# Reshaping a nanobody against a Sphingobacteriales protein

Our target is a gliding motility-associated C-terminal domain-containing protein from Sphingobacteriales, possibly just one domain of it. The site is a stretch of strands with aromatic and aliphatic side chains, bordered by loops bearing several polar and charged residues.

Here is the target: MTGGIANAFTPNGDGINDYWKIKGIENYTNGTVSVFTRDGRQVYQSKGYAVPFDGTFNGKQLPAGVYYYVIDLKSCNLISGNVTILR

And here is our starting nanobody: QVQLVESGGGLVQAGGSLRLSCAASGNDGKVIAEGWYRQTPGSQRELVATITSDINNPAGNTNYVDSVKGRFTISGDNAKNTVYLQMSSLKPEDTAVYYCNLLIPDLRRDNLARYWGQGTQVTVSS

Numbering runs sequentially along each chain, rather than by an antibody scheme. Every structure and binding outcome here is predicted, with nothing measured. Mutations are always in the binder, and each trial builds on the best design so far.

## Trial 1: D106->V

We begin in CDR3, where D106 only grazes target Y68. The bottom line on D106->V is that predicted binding is essentially unaffected. Valine grazes Y68 too, suggesting that this position contributes little. Elsewhere, binder L47 and L103 gain contacts with target C76 and V70, while binder L107 leaves target R38. We keep the starting design.

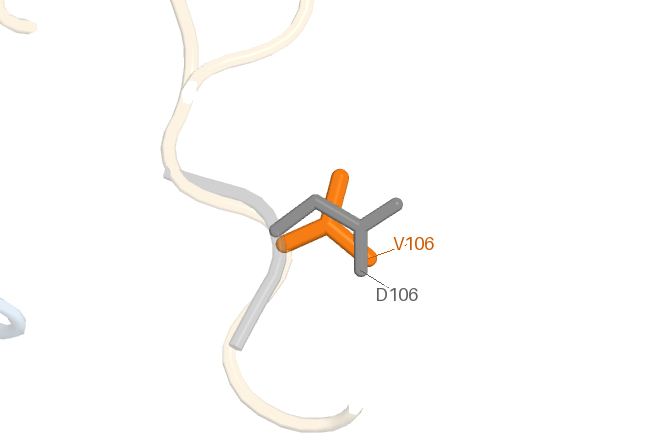
D106->V, with no target residue near enough to draw; close-ups show old side chains in gray, new ones in orange and target residues in blue. Each close-up shows one of several predicted models, with close polar atoms joined by dashes; the text follows the consensus of the predictions, so the two can differ.

## Trial 2: T52->S

Over in CDR2, T52 rests against target V70. With T52->S, the binder's predicted hold loosens. No reliable pose emerges, so we have no new contacts to inspect. Serine lacks threonine's methyl group, and that bit of nonpolar surface may matter beside a valine. Threonine stays.

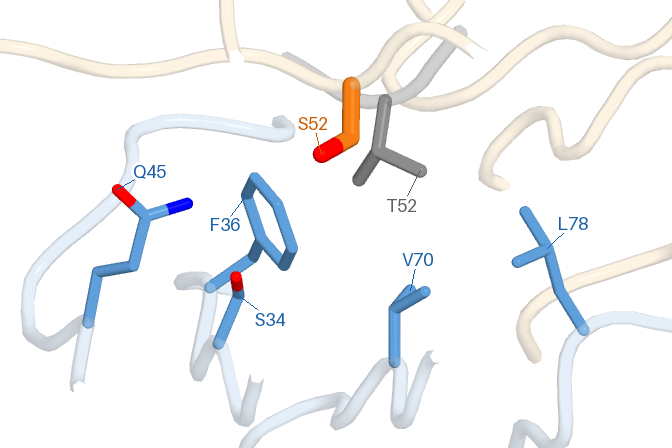
T52->S near target F36, V70 and L78.

## Trial 3: S53->Y, D54->V, D110->R

In CDR2, S53 touches target F36 and hydrogen-bonds through its backbone to Q42, while D54 skims target Q42 and Q45. In CDR3, D110 forms a salt bridge with target R38, hydrogen-bonds to Y68 and N82, and touches V66.

Assessed together, these mutations leave the binder far behind the best design so far in predicted binding. Its placement is uncertain. An arginine facing target R38 could turn attraction into repulsion, though any of the three might be responsible. We drop them.

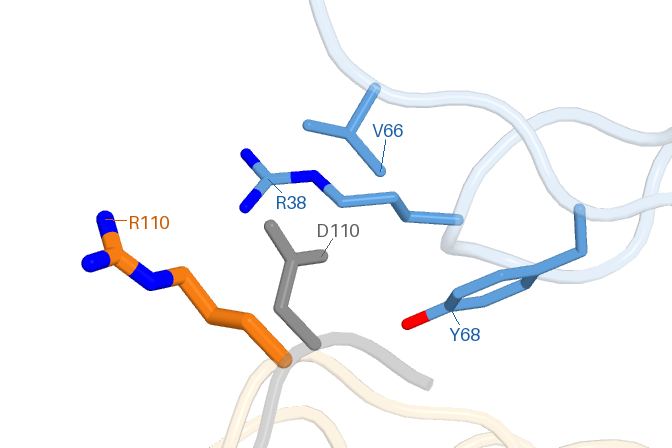
D110->R near target R38, V66 and Y68.

## Trial 4: T52->K

Back to T52 and its contact with target V70. The binder with T52->K is predicted to underperform the best design so far, and it finds no dependable pose. Target D72 is nearby, but burying a charge beside V70 may cost more than any pairing repays. We set lysine aside.

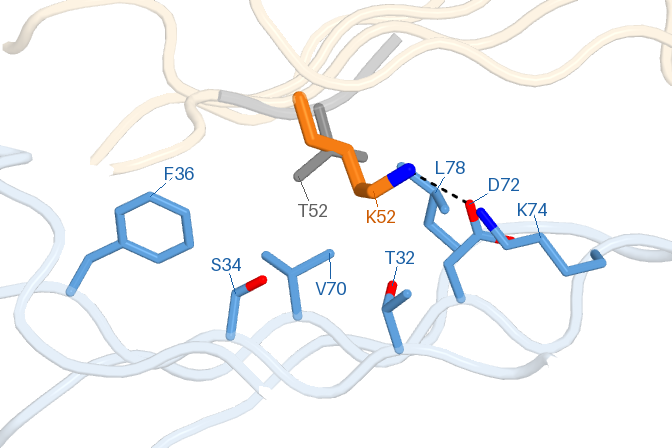
T52->K near target V70, D72, K74 and L78.

## Trial 5: T52->R

What about arginine in place of that same threonine against target V70? So, this variant versus the best design so far: the variant is expected to bind more weakly. Its pose is again unresolved. Together with serine and lysine, this suggests a spot that wants compact nonpolar surface. We still have the starting design.

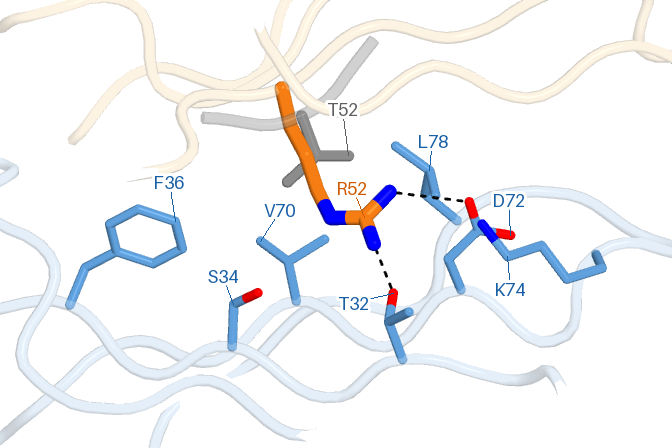
T52->R near target F36, V70, D72 and L78.

## Trial 6: D54->N, L103->E, R114->M

D54 sits at the fringe of target Q42 and Q45. In CDR3, L103 leans on target L78, and R114 hydrogen-bonds to that leucine's backbone.

The bottom line on this trio is much poorer predicted binding, with no trustworthy pose. Glutamate brings charge to a greasy contact, and methionine cannot donate arginine's hydrogen bond. Either could hurt, but we cannot separate the effects, and we keep none.

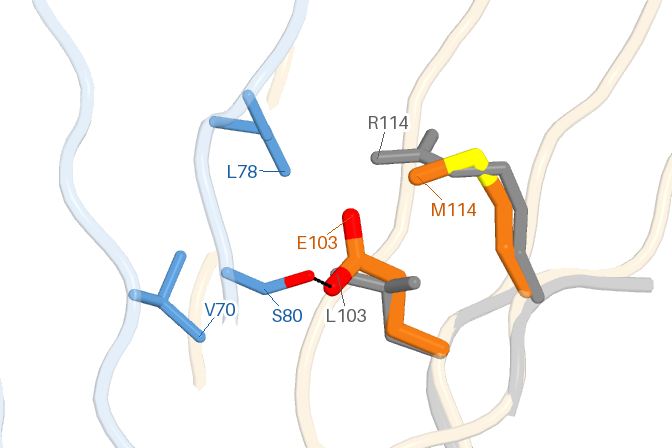
L103->E and R114->M near target V70, L78 and S80.

## Trial 7: T50->W, L103->W, D110->Y

T50 in CDR2 and L103 both touch target L78, while D110 pairs with target R38. With these three aromatics, the modelled hold loosens. The binder cannot be placed with confidence. The tryptophans may crowd L78, and tyrosine gives up the charge needed for a salt bridge. We leave them behind.

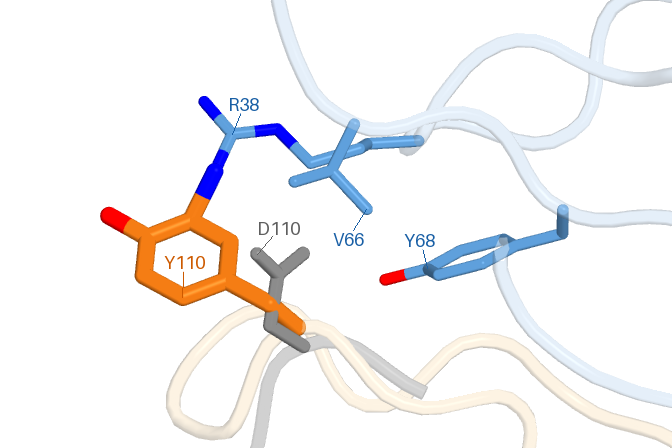
D110->Y near target R38, V66 and Y68.

## Trial 8: T52->P, I55->L, L103->K

T52 meets target V70, and L103 meets target L78. I55, in CDR2, lies against target Q42 and F57, with a backbone hydrogen bond to Q42.

On assessment, this variant is predicted to fall far short of the best design so far. No clear pose forms. Proline might distort CDR2, and lysine might suit the nonpolar L78 poorly. We discard the set, learning little about leucine at 55.

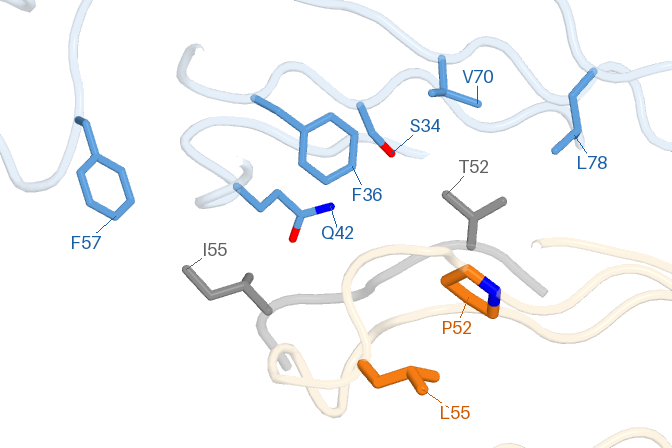
T52->P and I55->L, laid onto the earlier design's pose, near target Q42, F57 and V70.

## Trial 9: A33->T, D54->Y, L103->V

A33, in CDR1, just brushes target L78, which L103 contacts more fully. D54 skirts target Q42 and Q45. The binder with these mutations is predicted to underperform the best design so far by a wide margin. Its position is unsettled, and the old contacts offer no clear explanation. None is kept.

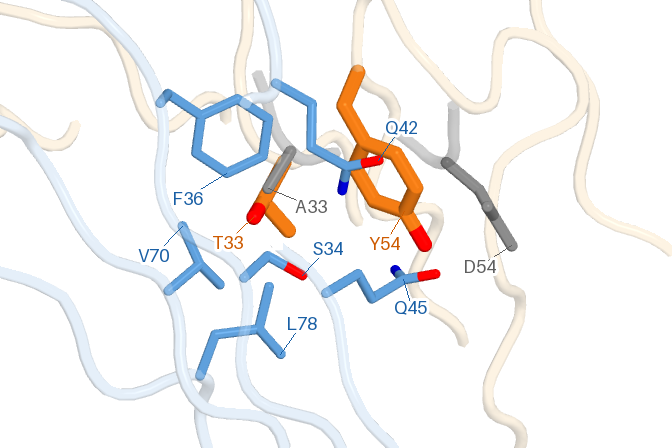
D54->Y and A33->T, laid onto the earlier design's pose, near target Q42, Q45 and L78.

## Trial 10: D54->H, L107->D, L112->V

Alongside the peripheral D54, we change two CDR3 leucines: L107 lies on target R38, and L112 on target Y68 and S80. So, against the best design so far, this variant is predicted to bind more weakly, and its pose is doubtful. Both replacements shed nonpolar surface, which may outweigh any attraction between aspartate and R38. The starting design stands.

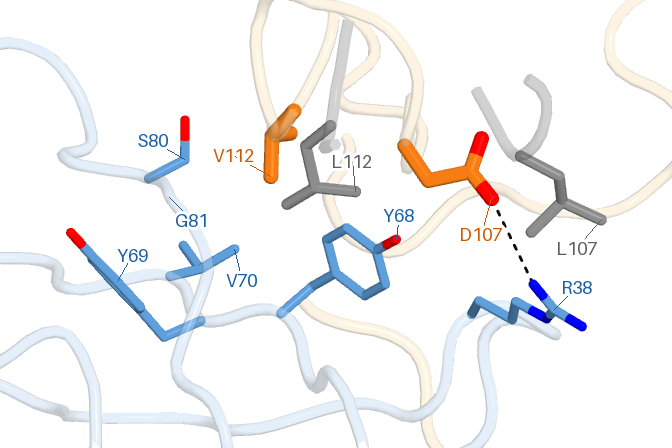
L112->V and L107->D near target R38, Y68 and S80.

## Trial 11: S53->K

S53 touches target F36 and makes a backbone hydrogen bond to target Q42. The bottom line on S53->K is improved predicted binding.

Lysine preserves both interactions and adds a hydrogen bond to the backbone of target G40. Next door, binder D54 now hydrogen-bonds to target Q45. Lysine's long stem can plausibly lie along F36 while its amino group reaches a carbonyl beyond serine's range. Here we can credit one mutation, and we carry it forward.

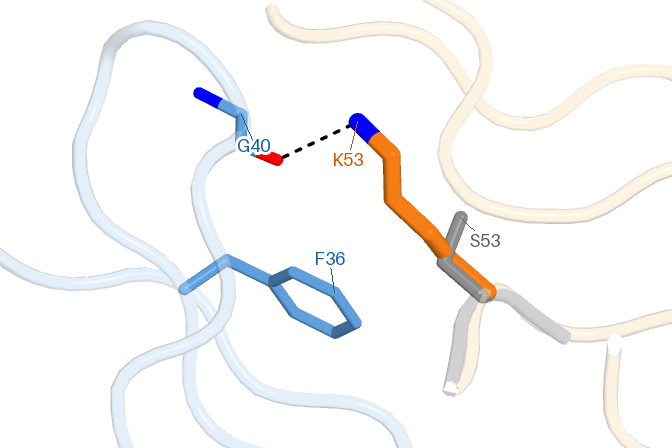
S53->K near target F36 and G40.

## Trial 12: D54->N, N111->S, R114->E

D54 now has that bond to target Q45. N111, in CDR3, touches target G81 and N82 and bonds through its backbone to Y68. R114 still bonds to the backbone of target L78.

With these mutations, the predicted hold loosens sharply, and no convincing pose remains. Glutamate cannot donate a hydrogen bond to a backbone carbonyl, which is one possible cause. We stay with the K53 design.

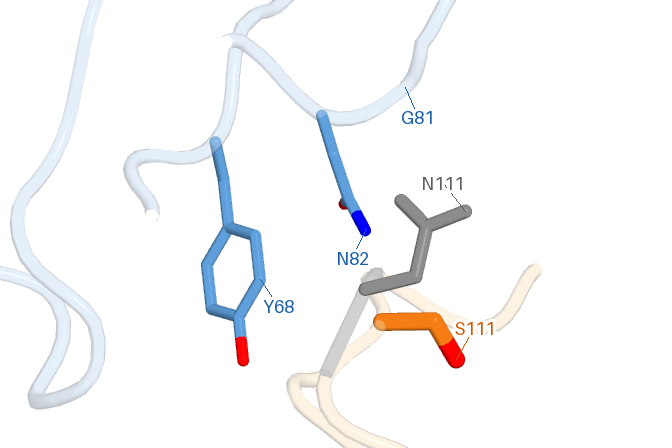
N111->S near target Y68, G81 and N82.

## Trial 13: I32->L, T52->I, I55->F

I32, in CDR1, sits against target F36 and G40. T52 touches target V70, and I55 both touches and bonds to target Q42. Assessed as a set, these mutations are predicted to outperform the best design so far.

L32 keeps its partners, I52 extends across target V70, D72 and L78, and F55 holds Q42 while reaching target F57. Binder Y37, L47 and L103 also gain contacts, though N111 loses some. Isoleucine retains threonine's branching and adds nonpolar surface, which fits our earlier reading of position 52. We cannot credit it alone, and all three go forward.

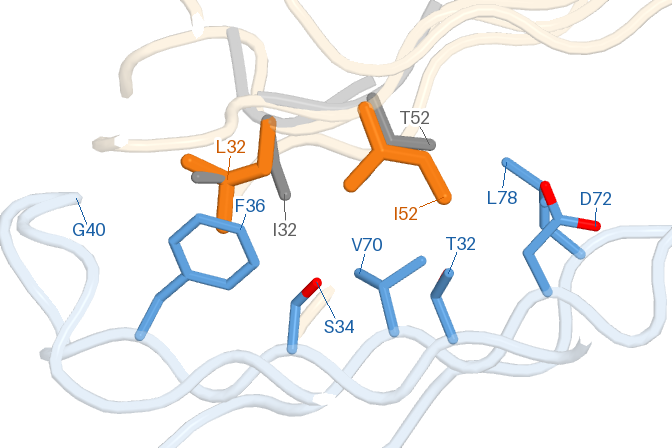
T52->I and I32->L near target F36, G40, V70, D72 and L78.

## Trial 14: K53->L, D54->H, P105->V

K53 lies along target F36 and bonds to G40 and Q42. D54 has slipped back to grazing target Q42 and Q45, and P105, in CDR3, rests on target Y68. The binder with these mutations is expected to underperform the best design so far.

L53 keeps F36 and Q42 but loses the G40 bond. H54 touches target Q45, and V105 stays on Y68. Binder L107 also leaves target R38, and binder D110 loses its bond to target N82. The missing G40 bond is a plausible contributor, given trial 11. We reject the set.

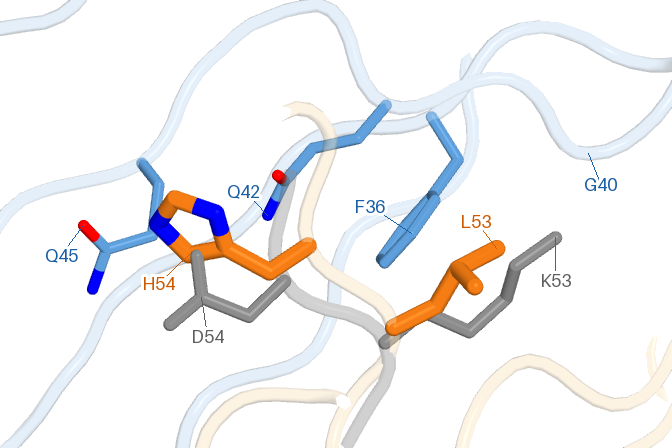
K53->L and D54->H near target F36, G40, Q42 and Q45.

## Trial 15: P105->T, D110->N, L112->W

All three CDR3 residues contact target Y68; D110 also pairs with target R38, and L112 touches target S80. So, compared with the best design so far, this variant is predicted to bind far more weakly. We get no credible pose. Asparagine removes the salt bridge's negative charge, and tryptophan may be too bulky beside Y68. None goes forward.

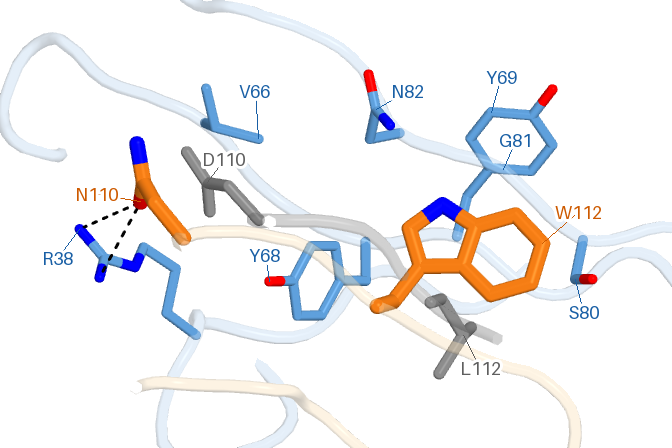
L112->W and D110->N near target R38, Y68 and S80.

## Trial 16: I52->Q, D106->E, R114->H

I52 spans target V70, D72 and L78, D106 hardly reaches target Y68, and R114 bonds to the backbone of target L78. The bottom line here is much poorer predicted binding, with the pose left undetermined. Glutamine puts a polar amide on a largely nonpolar patch, and histidine may be too short to replace arginine. We retain the trial 13 design.

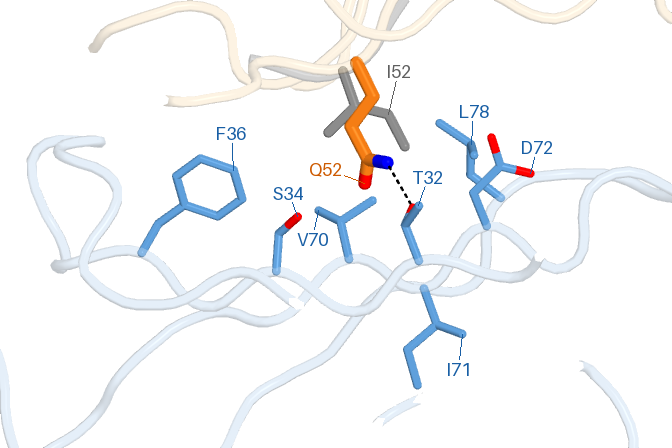
I52->Q near target V70, D72 and L78.

## Trial 17: K30->P, P105->I, L107->Y

K30, in CDR1, only skims target D39. P105 sits on target Y68, and L107 on target R38. With these mutations, the predicted hold tightens.

P30 settles against target D39 and G40, I105 bridges target R38 and Y68, and Y107 lies against R38 while hydrogen-bonding to its backbone. Binder L32 trades target G40 for V70, and binder Y37 and L47 lose contacts with target L78 and C76. Fuller coverage of the R38 loop probably explains the gain, though no mutation is isolated. We keep all three.

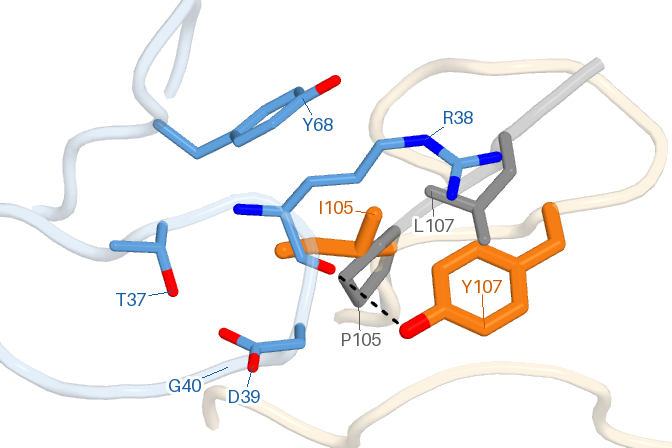
P105->I and L107->Y near target R38, D39, G40 and Y68.

## The best design overall

The trial 17 design is our best, carrying K30->P, I32->L, T52->I, S53->K, I55->F, P105->I and L107->Y. Its predicted binding is far better than the start's, although its modelled interface is only moderately certain.

Here is its sequence: QVQLVESGGGLVQAGGSLRLSCAASGNDGPVLAEGWYRQTPGSQRELVATIIKDFNNPAGNTNYVDSVKGRFTISGDNAKNTVYLQMSSLKPEDTAVYYCNLLIIDYRRDNLARYWGQGTQVTVSS

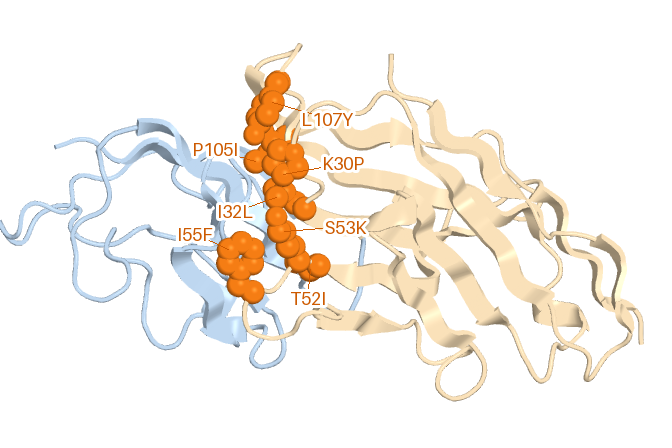
The final complex, with the target in pale blue, the binder in pale orange and the side chains that differ from the start as orange spheres.

## What this target wants

The predictions favor nonpolar cover over target F36, V70, L78 and Y68, supplied by binder L32, T50, I52, L103, I105 and L112. Position 52 appears to need a branched, largely nonpolar side chain.

Around that core, they favor side chains that reach the target's backbone: binder K53 to G40, Y107 to R38, and R114 to L78. Binder D110 supplies an acid for target R38, while P30 and F55 cover the edges at target D39 and Q42.

The predictions argue against serine or a positive charge at binder position 52. Replacing L103, D110, L112 or R114 also looks risky, though those residues change only alongside others. The firmest lessons come from the single mutations at 52 and 53.